Side-chain changes in a nanobody against a DUF1476 protein

The target is a DUF1476 domain-containing protein from Rhizobiaceae.

Target sequence: MTALKKRAQALENQFARQAEIQFKARVRGSKMVGRWAAYTMGLDDVEAYARTVAVKQVVEPHRLLEQLRQDFSSAGVAVSDADIDSRIHQFIEQATDEIFAGQ

Starting nanobody, numbered sequentially along the chain like the target: QVQLVETGGGLVQAGGSLRLSCAASGNTFGVFMMGWFRQAPGKQRELVAAILTNGIASYADSVKGRFTISRDNTKGSVYLQMNSLKPEDTAVYYCAAWKETPGDLVDLYWGRGTQVTVSS

This is the structural model for those sequences.
Amino acid sequence: MTALKKRAQALENQFARQAEIQFKARVRGSKMVGRWAAYTMGLDDVEAYARTVAVKQVVEPHRLLEQLRQDFSSAGVAVSDADIDSRIHQFIEQATDEIFAGQ
Amino acid sequence: QVQLVETGGGLVQAGGSLRLSCAASGNTFGVFMMGWFRQAPGKQRELVAAILTNGIASYADSVKGRFTISRDNTKGSVYLQMNSLKPEDTAVYYCAAWKETPGDLVDLYWGRGTQVTVSS
């Protein structure tokens, strides 16, 4: 086995670890967003809502703002798109930093 | 702890179909959310389909209407039916399983992957 093949295998392993870290950060960050939204709407089971937000939005991250806007509207809670977007950004970045710091 | 084994990959012409299977062994299958990731040459690994413990499924825009994820909790298996395949779907497909642990950590397990190649 040549040095190039060993290096290629090492890079694939590093790539898999990076994908795992990114996925964990997205799940954690989306959960933080979900908790904020659940508290803002006054929901009884904050963690149940946060779990559904995190799982559903991992596959479709570009639709997280739309989902939250719909849920806020259904709950009769006024939250602007700008505020929703700011919270999403804040929590995803925070989760990313926490996963990297804890690695 | 869970071990995941993918099968069903291969070479198929554009417009064709493939069905991927992922057999899960180990602890209780029903507590895991399941998903399929794919990684094309030179690209990041991306989640294309996920299915919750209760069977609700979600899909990336690029595969909606063409791919269907399903699970069989009795057999401990998850499936990805891929229809209307395009050359852009060429990738290694990985089965993944995850559950939350205390402190918002995620237990995440990967299969070894199965190659899907779609020729034009």
């Amino acid at each position: 086995m040549t040095a190039l093949k060993k290096r290629a295998q090492a890079l694939e392993n590093q790539f898999a670890r990076q994908a795992e870290i990114q996925f964990k950060a997205r799940v954690r960050g989306s959960k933080m967003v979900g908790r904020w939204a659940a508290y803002t709407m006054g929901l009884d089971d904050v963690e149940a809502y946060a779990r559904t937000v995190a799982v559903k939005q991992v596959v479709e991250p570009h639709r997280l703002l739309e989902q939250l806007r719909q849920d806020f509207s259904s709950a009769g809670v006024a939250v602007s798109d700008a505020d929703i977007d700011s919270r999403i950004h804040q929590f995803i970045e925070q989760a990313t930093d926490e996963i990297f710091a804890g690695q | 702890q869970v071990q995941l084994v993918e099968t069903g990959g291969g070479l198929v012409q554009a417009g064709g179909s493939l069905r991927l299977s992922c057999a899960a062994s180990g602890n209780t299958f029903g507590v895991f959310m399941m998903g399929w990731f794919r990684q094309a040459p030179g690209k990041q690994r991306e989640l294309v389909a996920a299915i919750l413990t209760n069977g609700i499924a979600s899909y990336a825009d690029s595969v909606k209407g063409r791919f269907t994820i399903s699970r069989d909790n009795t057999k401990g298996s998850v499936y990805l039916q891929m229809n209307s395949l395009k050359p852009e779907d060429t990738a290694v497909y990985y089965c993944a399983a995850w559950k939350e642990t205390p402190g918002d950590l995620v237990d995440l397990y990967w299969g070894r992957g199965t190659q899907v190649t779609v020729s034009s």

All structures and effects described here come from a predictive model, not from measurement, and real binding may differ.

We begin with Y59W+L108Y. In the starting nanobody, our first parent, Tyr59 of CDR2 only grazes the target's Val59, while Leu108 of CDR3 rests against the target's Glu20 and Phe23. The pair is predicted to diminish binding greatly, and the parent stays. The mutant has no reliable placement on the target. Both side chains grow, so crowding is plausible, though we cannot say at which site.

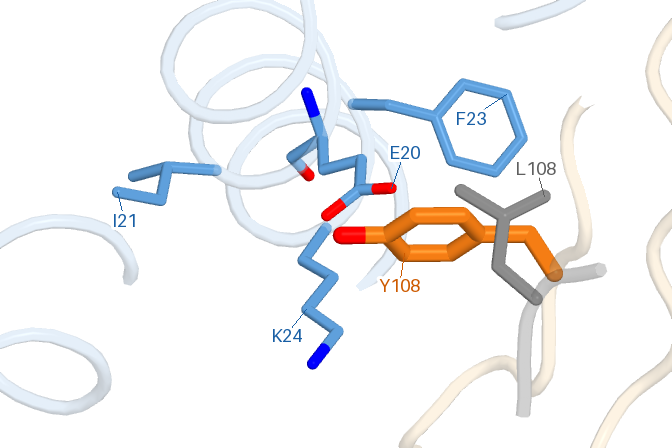
L108Y near target Glu20, Phe23 and Lys24, with the old side chain gray, the new one orange and target residues blue. Throughout, dashed lines are the polar contacts of just the one model drawn; the text goes by what most predictions agree on, which may be fewer bonds.

D104E+V106W alters two CDR3 residues. Asp104 lies against the target's Arg28 and forms salt bridges with its Lys31 and Arg35, although its Glu47 is also close. Val106 touches target Lys24 and Val27. This mutant is expected to be a weaker binder and is set aside. Its position on the target is uncertain. Glutamate keeps the charge at a longer reach, while tryptophan may be too bulky for valine's place.

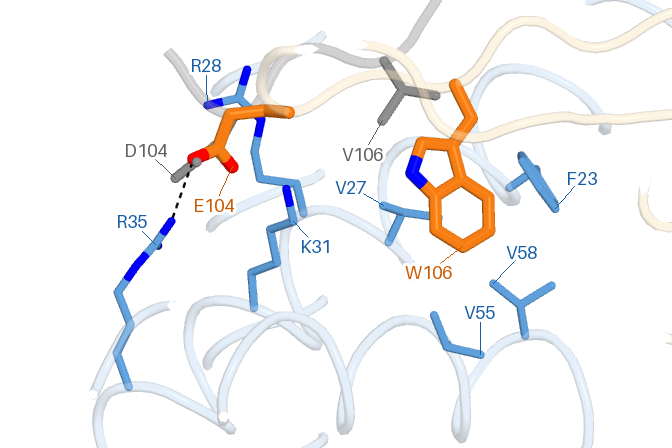
D104E+V106W with target Val27, Arg28, Lys31 and Arg35.

In W98R+L108V, both original CDR3 residues touch the target's Phe23, and Leu108 also meets its Glu20. The modelled interface deteriorates sharply, so we keep the parent. No dependable binding arrangement emerges. Trading an aromatic ring for a charge while shortening the leucine probably strips nonpolar cover from Phe23.

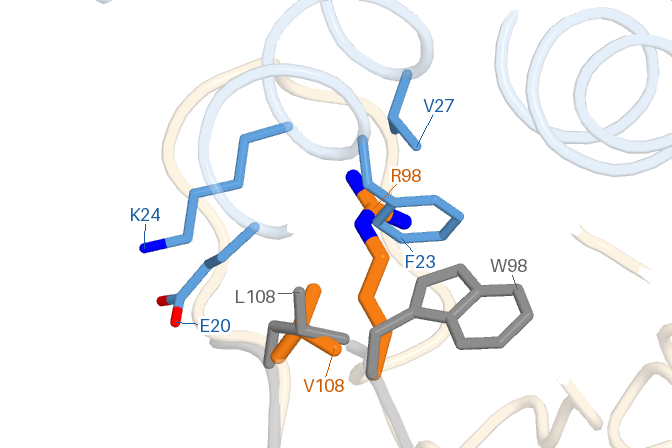
W98R+L108V laid onto the parent's pose, near target Glu20, Phe23, Lys24 and Val27.

S58A+D104G takes the hydroxyl from CDR2 Ser58, which touches the target's Val59, and removes the Asp104 side chain that pairs with target Lys31 and Arg35. The combination is computed to be favorable and becomes the parent. The nanobody shifts on the target. Ala58 touches target Lys56 as well as Val59, and the Gly104 backbone hydrogen-bonds to Arg28. Nanobody Trp98 reaches target Val27, Leu105 reaches Ile99, and the Val106 backbone bonds to Lys24, while framework Arg45 and Trp110 lose contacts. Glycine may let the loop settle well enough to outweigh the lost salt bridges, but alanine could equally contribute.

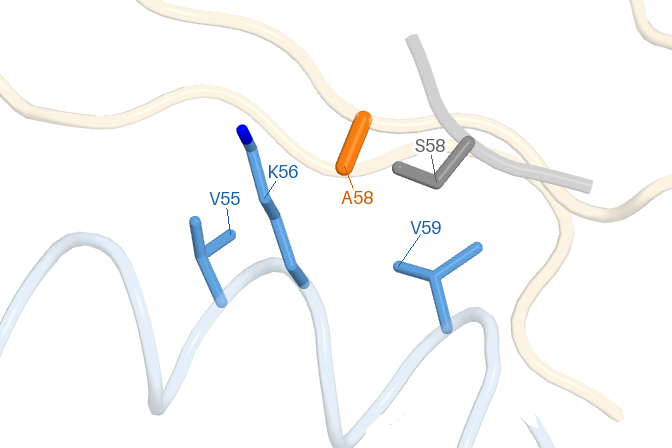
S58A beside target Val55, Lys56 and Val59.

G104Q+L108I replaces that glycine, bonded to the target's Arg28, and the leucine now lying against target Glu20, Phe23 and Lys24. The mutant is far inferior by the score and is dropped. The model cannot place it with confidence. Glutamine may hinder the loop's new arrangement, or isoleucine, which branches nearer the backbone, may fit the target helix poorly.

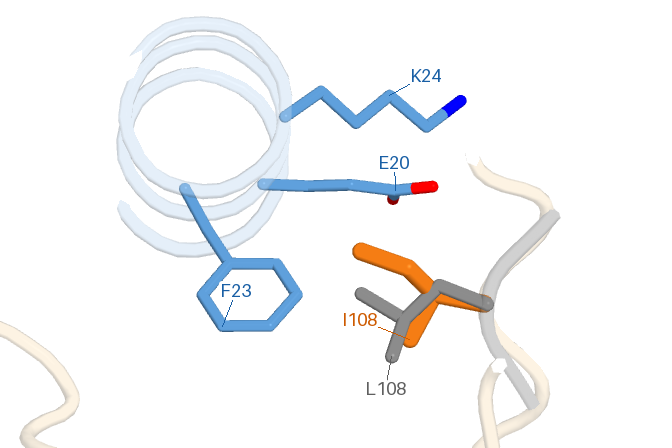
L108I beside target Glu20, Phe23 and Lys24.

Next comes E100R+L105F, both in CDR3. Glu100 forms salt bridges with the target's Lys31 and Arg35, and Leu105 touches its Ile99. A much weaker binder is expected, and the parent remains. With no trustworthy complex to inspect, we can only infer a cause: arginine would face two positive charges where glutamate attracted them. The phenylalanine's share is unknown.

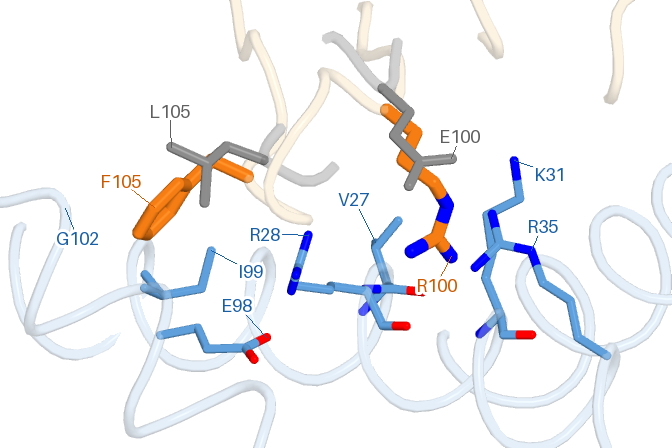
E100R+L105F laid onto the parent's pose, near target Lys31, Arg35 and Ile99.

A58R is a single change at the alanine touching the target's Lys56 and Val59. It is computed to be unfavorable and is not kept. Arg58 lies against target Val55 and Val59 but brings its positive charge close to Lys56, a likely source of repulsion. Farther away, nanobody Leu105 gains contact with target Arg28, and Trp98 loses Val27.

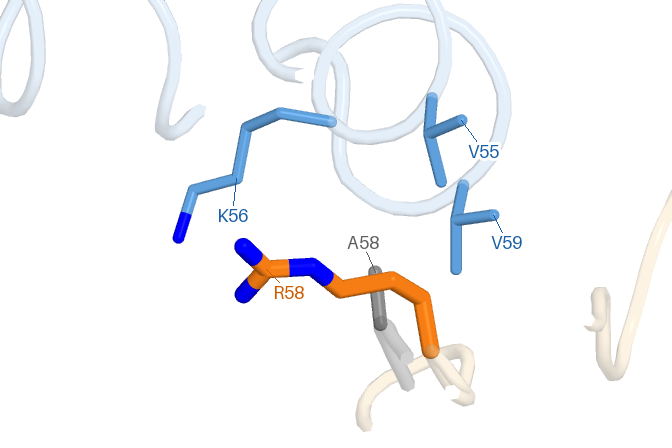
A58R beside target Val55, Lys56 and Val59.

A58V+G103Y changes the same alanine together with CDR3 Gly103, whose backbone hydrogen-bonds to the target's Arg28. Binding is predicted to diminish greatly, leaving the parent in place. The mutant finds no convincing position. Glycine allows backbone angles that tyrosine disfavors, so the loop may be distorted, although the branched valine could also be responsible.

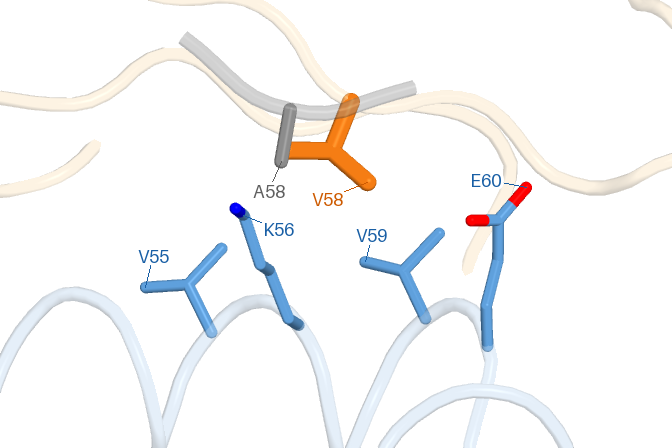
A58V beside target Val55, Lys56, Val59 and Glu60.

In L52Y+E100K, the outgoing CDR2 leucine touches the target's Arg51 and Val55, and the glutamate pairs with its Lys31 and Arg35. The modelled interface deteriorates severely, and neither change is kept. The geometry of the complex is unresolved. This second charge reversal at position 100 again suggests repulsion, but tyrosine might also crowd the helix bearing Val55.

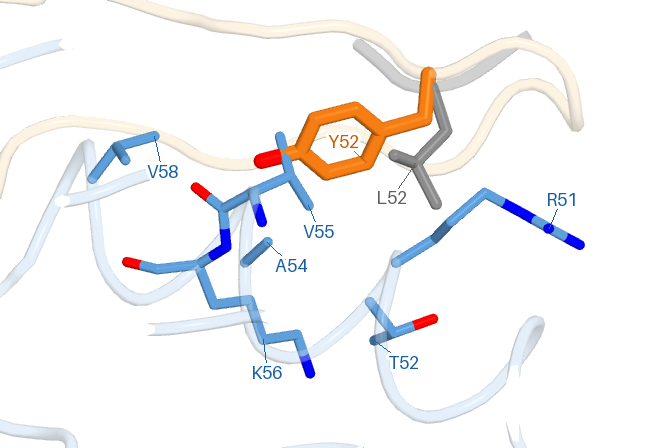
L52Y laid onto the parent's pose, near target Arg51, Thr52 and Val55.

W98F+V106I is a conservative pair. Trp98 touches the target's Phe23 and Val27, while Val106 touches its Lys24 and Val27 and makes a backbone hydrogen bond to Lys24. The mutant is inferior by the score, so the parent stands. Ile106 preserves the valine's contacts, but Phe98 reaches only Phe23, and nanobody Leu105 loses target Ile99. The smaller ring may cover this nonpolar patch less fully.

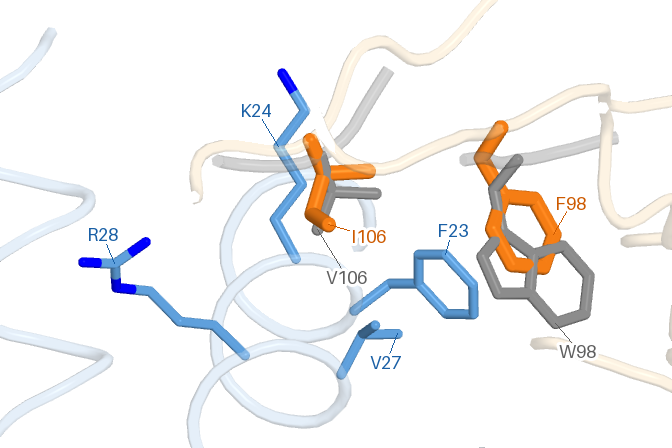
W98F+V106I with target Phe23, Lys24, Val27 and Arg28.

L105M+V106I combines the same change at Val106, beside target Lys24 and Val27, with one at Leu105, beside target Ile99. This pair is predicted to boost binding and gives us a new parent. Met105 touches target Glu98 as well as Ile99. Ile106 keeps both neighbors but loses the backbone bond, and nanobody Trp98 loses target Val27. The longer, flexible methionine may fit better. Isoleucine can evidently be accommodated, which casts suspicion on W98F in the previous mutant.

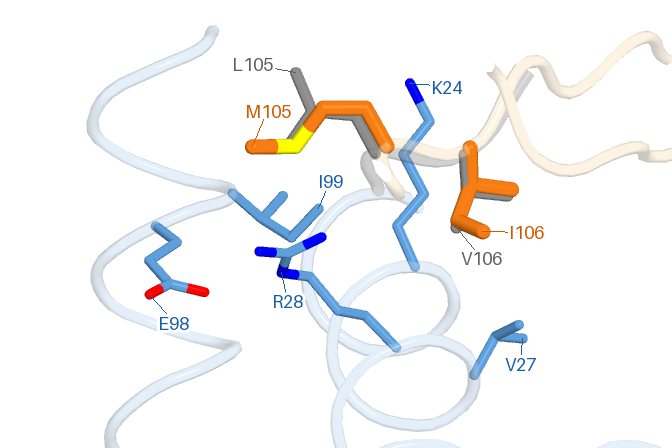
L105M+V106I with target Lys24, Val27, Glu98 and Ile99.

F29S replaces a CDR1 phenylalanine that has no consistent contact with the target. The modelled interface improves greatly, and this mutant becomes the parent. Ser29 makes no lasting contact either, but its neighbors do: nanobody Phe32 now meets target Val27 and Arg51, and Met33 meets Val55. Meanwhile, Ala58 loses target Lys56, Met105 loses Glu98, and Glu100 stops resting against Lys31 while keeping its salt bridges. The effect appears indirect, perhaps because removing the ring lets CDR1 turn other side chains toward the target.

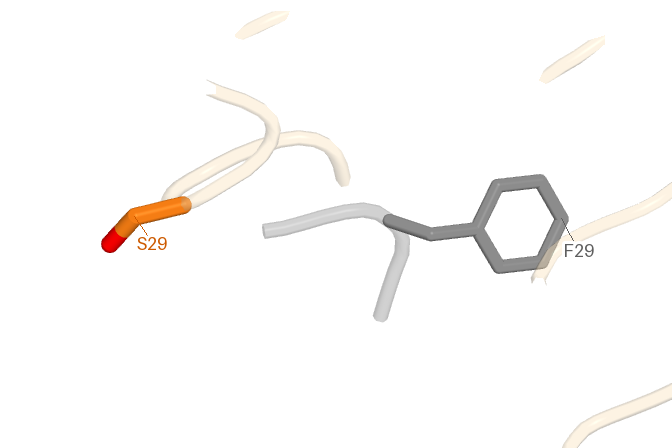
F29S, with the earlier nanobody laid onto the new pose and no target residue near enough to draw.

I56R+E100V changes CDR2 Ile56, which only brushes the target's Thr52 and Val55, and Glu100, which pairs with target Lys31 and Arg35 near Glu47. The result is computed to be highly unfavorable, and we retain the parent. No reliable complex is obtained. Valine cannot form salt bridges, so losing the acid may be costly even without charge reversal, though the added arginine confounds the comparison.

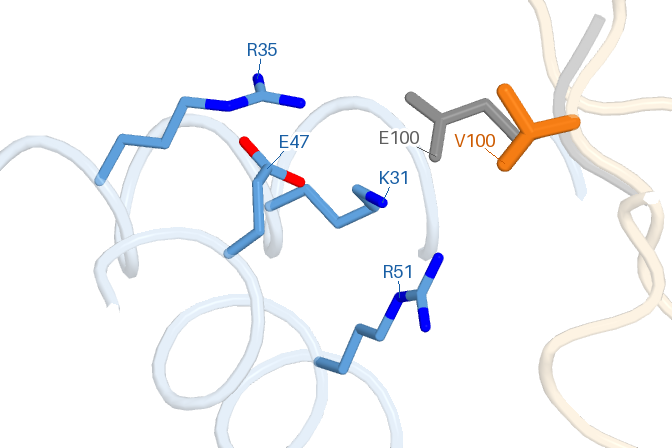
E100V laid onto the parent's pose, near target Lys31, Arg35, Glu47 and Arg51.

M33V shortens the CDR1 methionine that lies against the target's Val55. The mutant is expected to be a much weaker binder and is discarded. Val33 still touches Val55, but the surroundings rearrange. Nanobody Trp98 gains target Val55 and Val58, and Leu108 gains Phe23, while Phe32 loses Val27, Gln44 loses Phe15, and Arg45 loses Ala16. Methionine's long, unbranched chain may support the seating of the whole nanobody in a way that valine cannot.

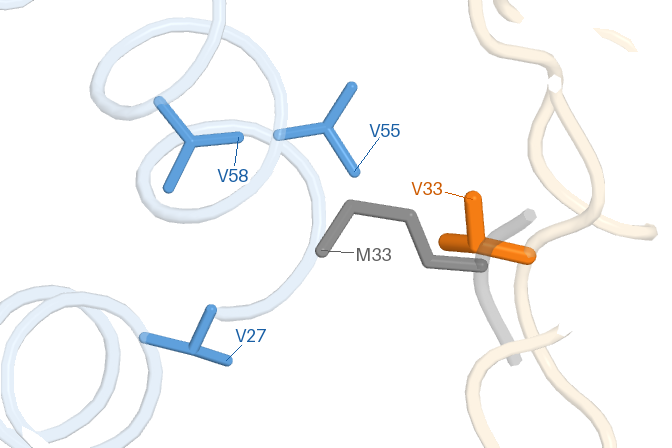
M33V beside target Val27, Val55 and Val58.

Consider A58D+W98F. Ala58 now touches the target's Val55 and Val59, while Trp98 touches its Val27 and hydrogen-bonds to the backbone of its Phe23. Predicted binding is essentially unchanged, and the parent stays. Asp58 forms a salt bridge with target Lys56 and touches Val59, but also meets the like-charged Glu60. Phe98 gives up the hydrogen bond yet touches both Phe23 and Val27, and nanobody Met105 regains target Ile99. Gains and losses may cancel, or phenylalanine may simply suit this parent better than the earlier one.

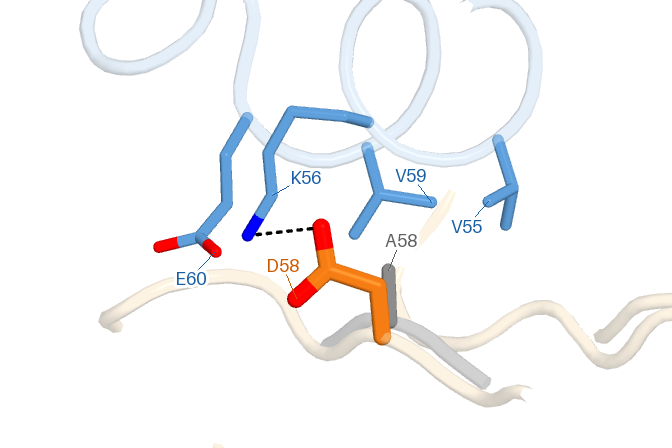
A58D beside target Val55, Lys56, Val59 and Glu60.

F32W+A58L enlarges two residues, Phe32 against the target's Val27 and Arg51, and Ala58 against its Val55 and Val59. By the score the mutant is far inferior, and it is not carried forward. Its placement is doubtful. Either site may lack room, so extra nonpolar bulk need not help even beside valines.

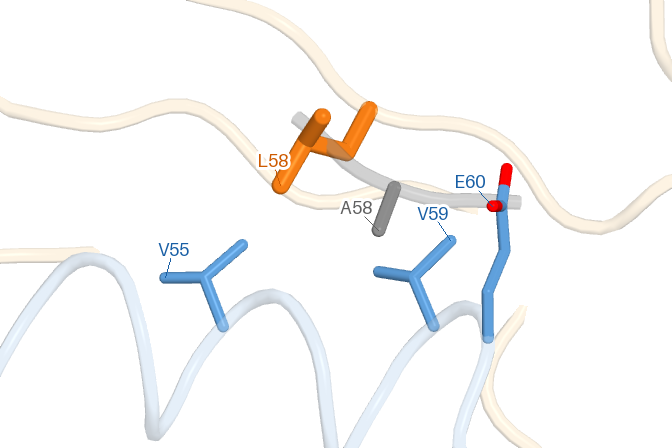
A58L beside target Val55, Val59 and Glu60.

F32L+G104V removes that same ring from target Val27 and Arg51 and adds a side chain to the glycine bonded to target Arg28. These changes are predicted to diminish binding sharply, so the parent holds. The model settles on no clear arrangement. Leucine may fill the ring's space poorly, and valine may restrict the CDR3 backbone.

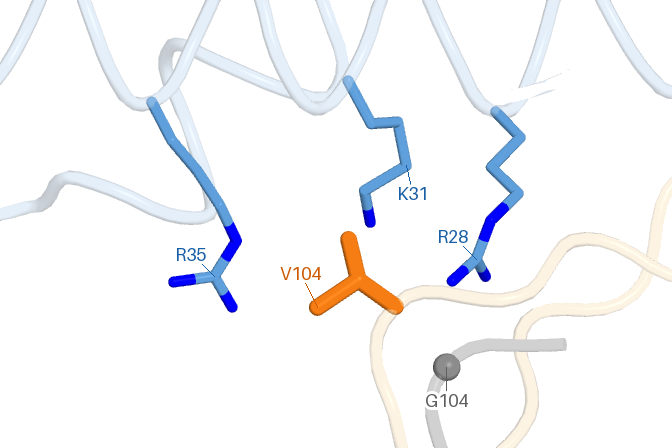
G104V near target Arg28, Lys31 and Arg35.

L52I+G104S changes the leucine touching the target's Arg51, Thr52 and Val55, along with the glycine bonded to its Arg28. The pair is computed to be about neutral, and the parent is retained. Ile52 keeps the same neighbors, Ser104 keeps the backbone bond, and nanobody Ile56 gains contact with target Thr52. Position 104 therefore seems to accept a small side chain as well as none.

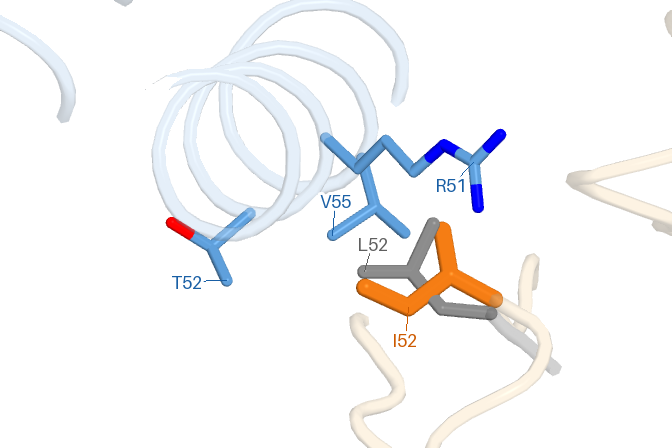
L52I beside target Arg51, Thr52 and Val55.

The best design overall carries F29S+S58A+D104G+L105M+V106I. It is expected to be a much stronger binder than the start, and its interface is modelled with confidence.

Final sequence: QVQLVETGGGLVQAGGSLRLSCAASGNTSGVFMMGWFRQAPGKQRELVAAILTNGIAAYADSVKGRFTISRDNTKGSVYLQMNSLKPEDTAVYYCAAWKETPGGMIDLYWGRGTQVTVSS

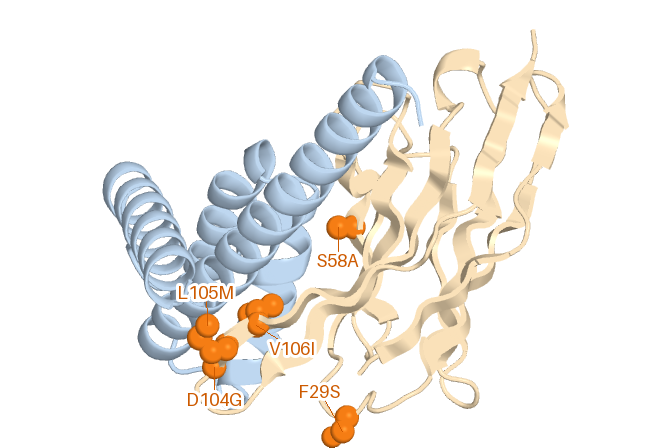
The final complex, with the target pale blue, the nanobody pale orange and the side chains that differ from the start as orange spheres.

The predictions favor closely fitting nonpolar side chains over the target's Phe23, Val27, Val55, Val58 and Val59. On the nanobody, that means methionine at 33, phenylalanine at 32, an aromatic ring at 98, leucine or isoleucine at 52, and isoleucine or valine at 106. Leu108 is best left against target Glu20 and Lys24, and a small residue such as alanine suits position 58. The unchanged framework contributes too: Phe37 and Leu47 cover target Phe23, and Asp61 and Lys64 form salt bridges with target Arg63 and Glu60, respectively.

The target's basic patch appears to want glutamate at nanobody position 100, facing Lys31 and Arg35, and glycine or serine at 104, with the backbone bonded to Arg28. Serine is favored over phenylalanine at 29, apparently for its effect on CDR1. Met105 comes with a predicted gain, though it makes no steady contact in the final complex.

The clearest changes to avoid are valine at 33 and arginine at 58, each unfavorable by itself in the model. The predictions also discourage removing the acid at 100 and adding large rings at 52, 103, 106 or 108, but those changes appear only in pairs, so their individual costs remain uncertain.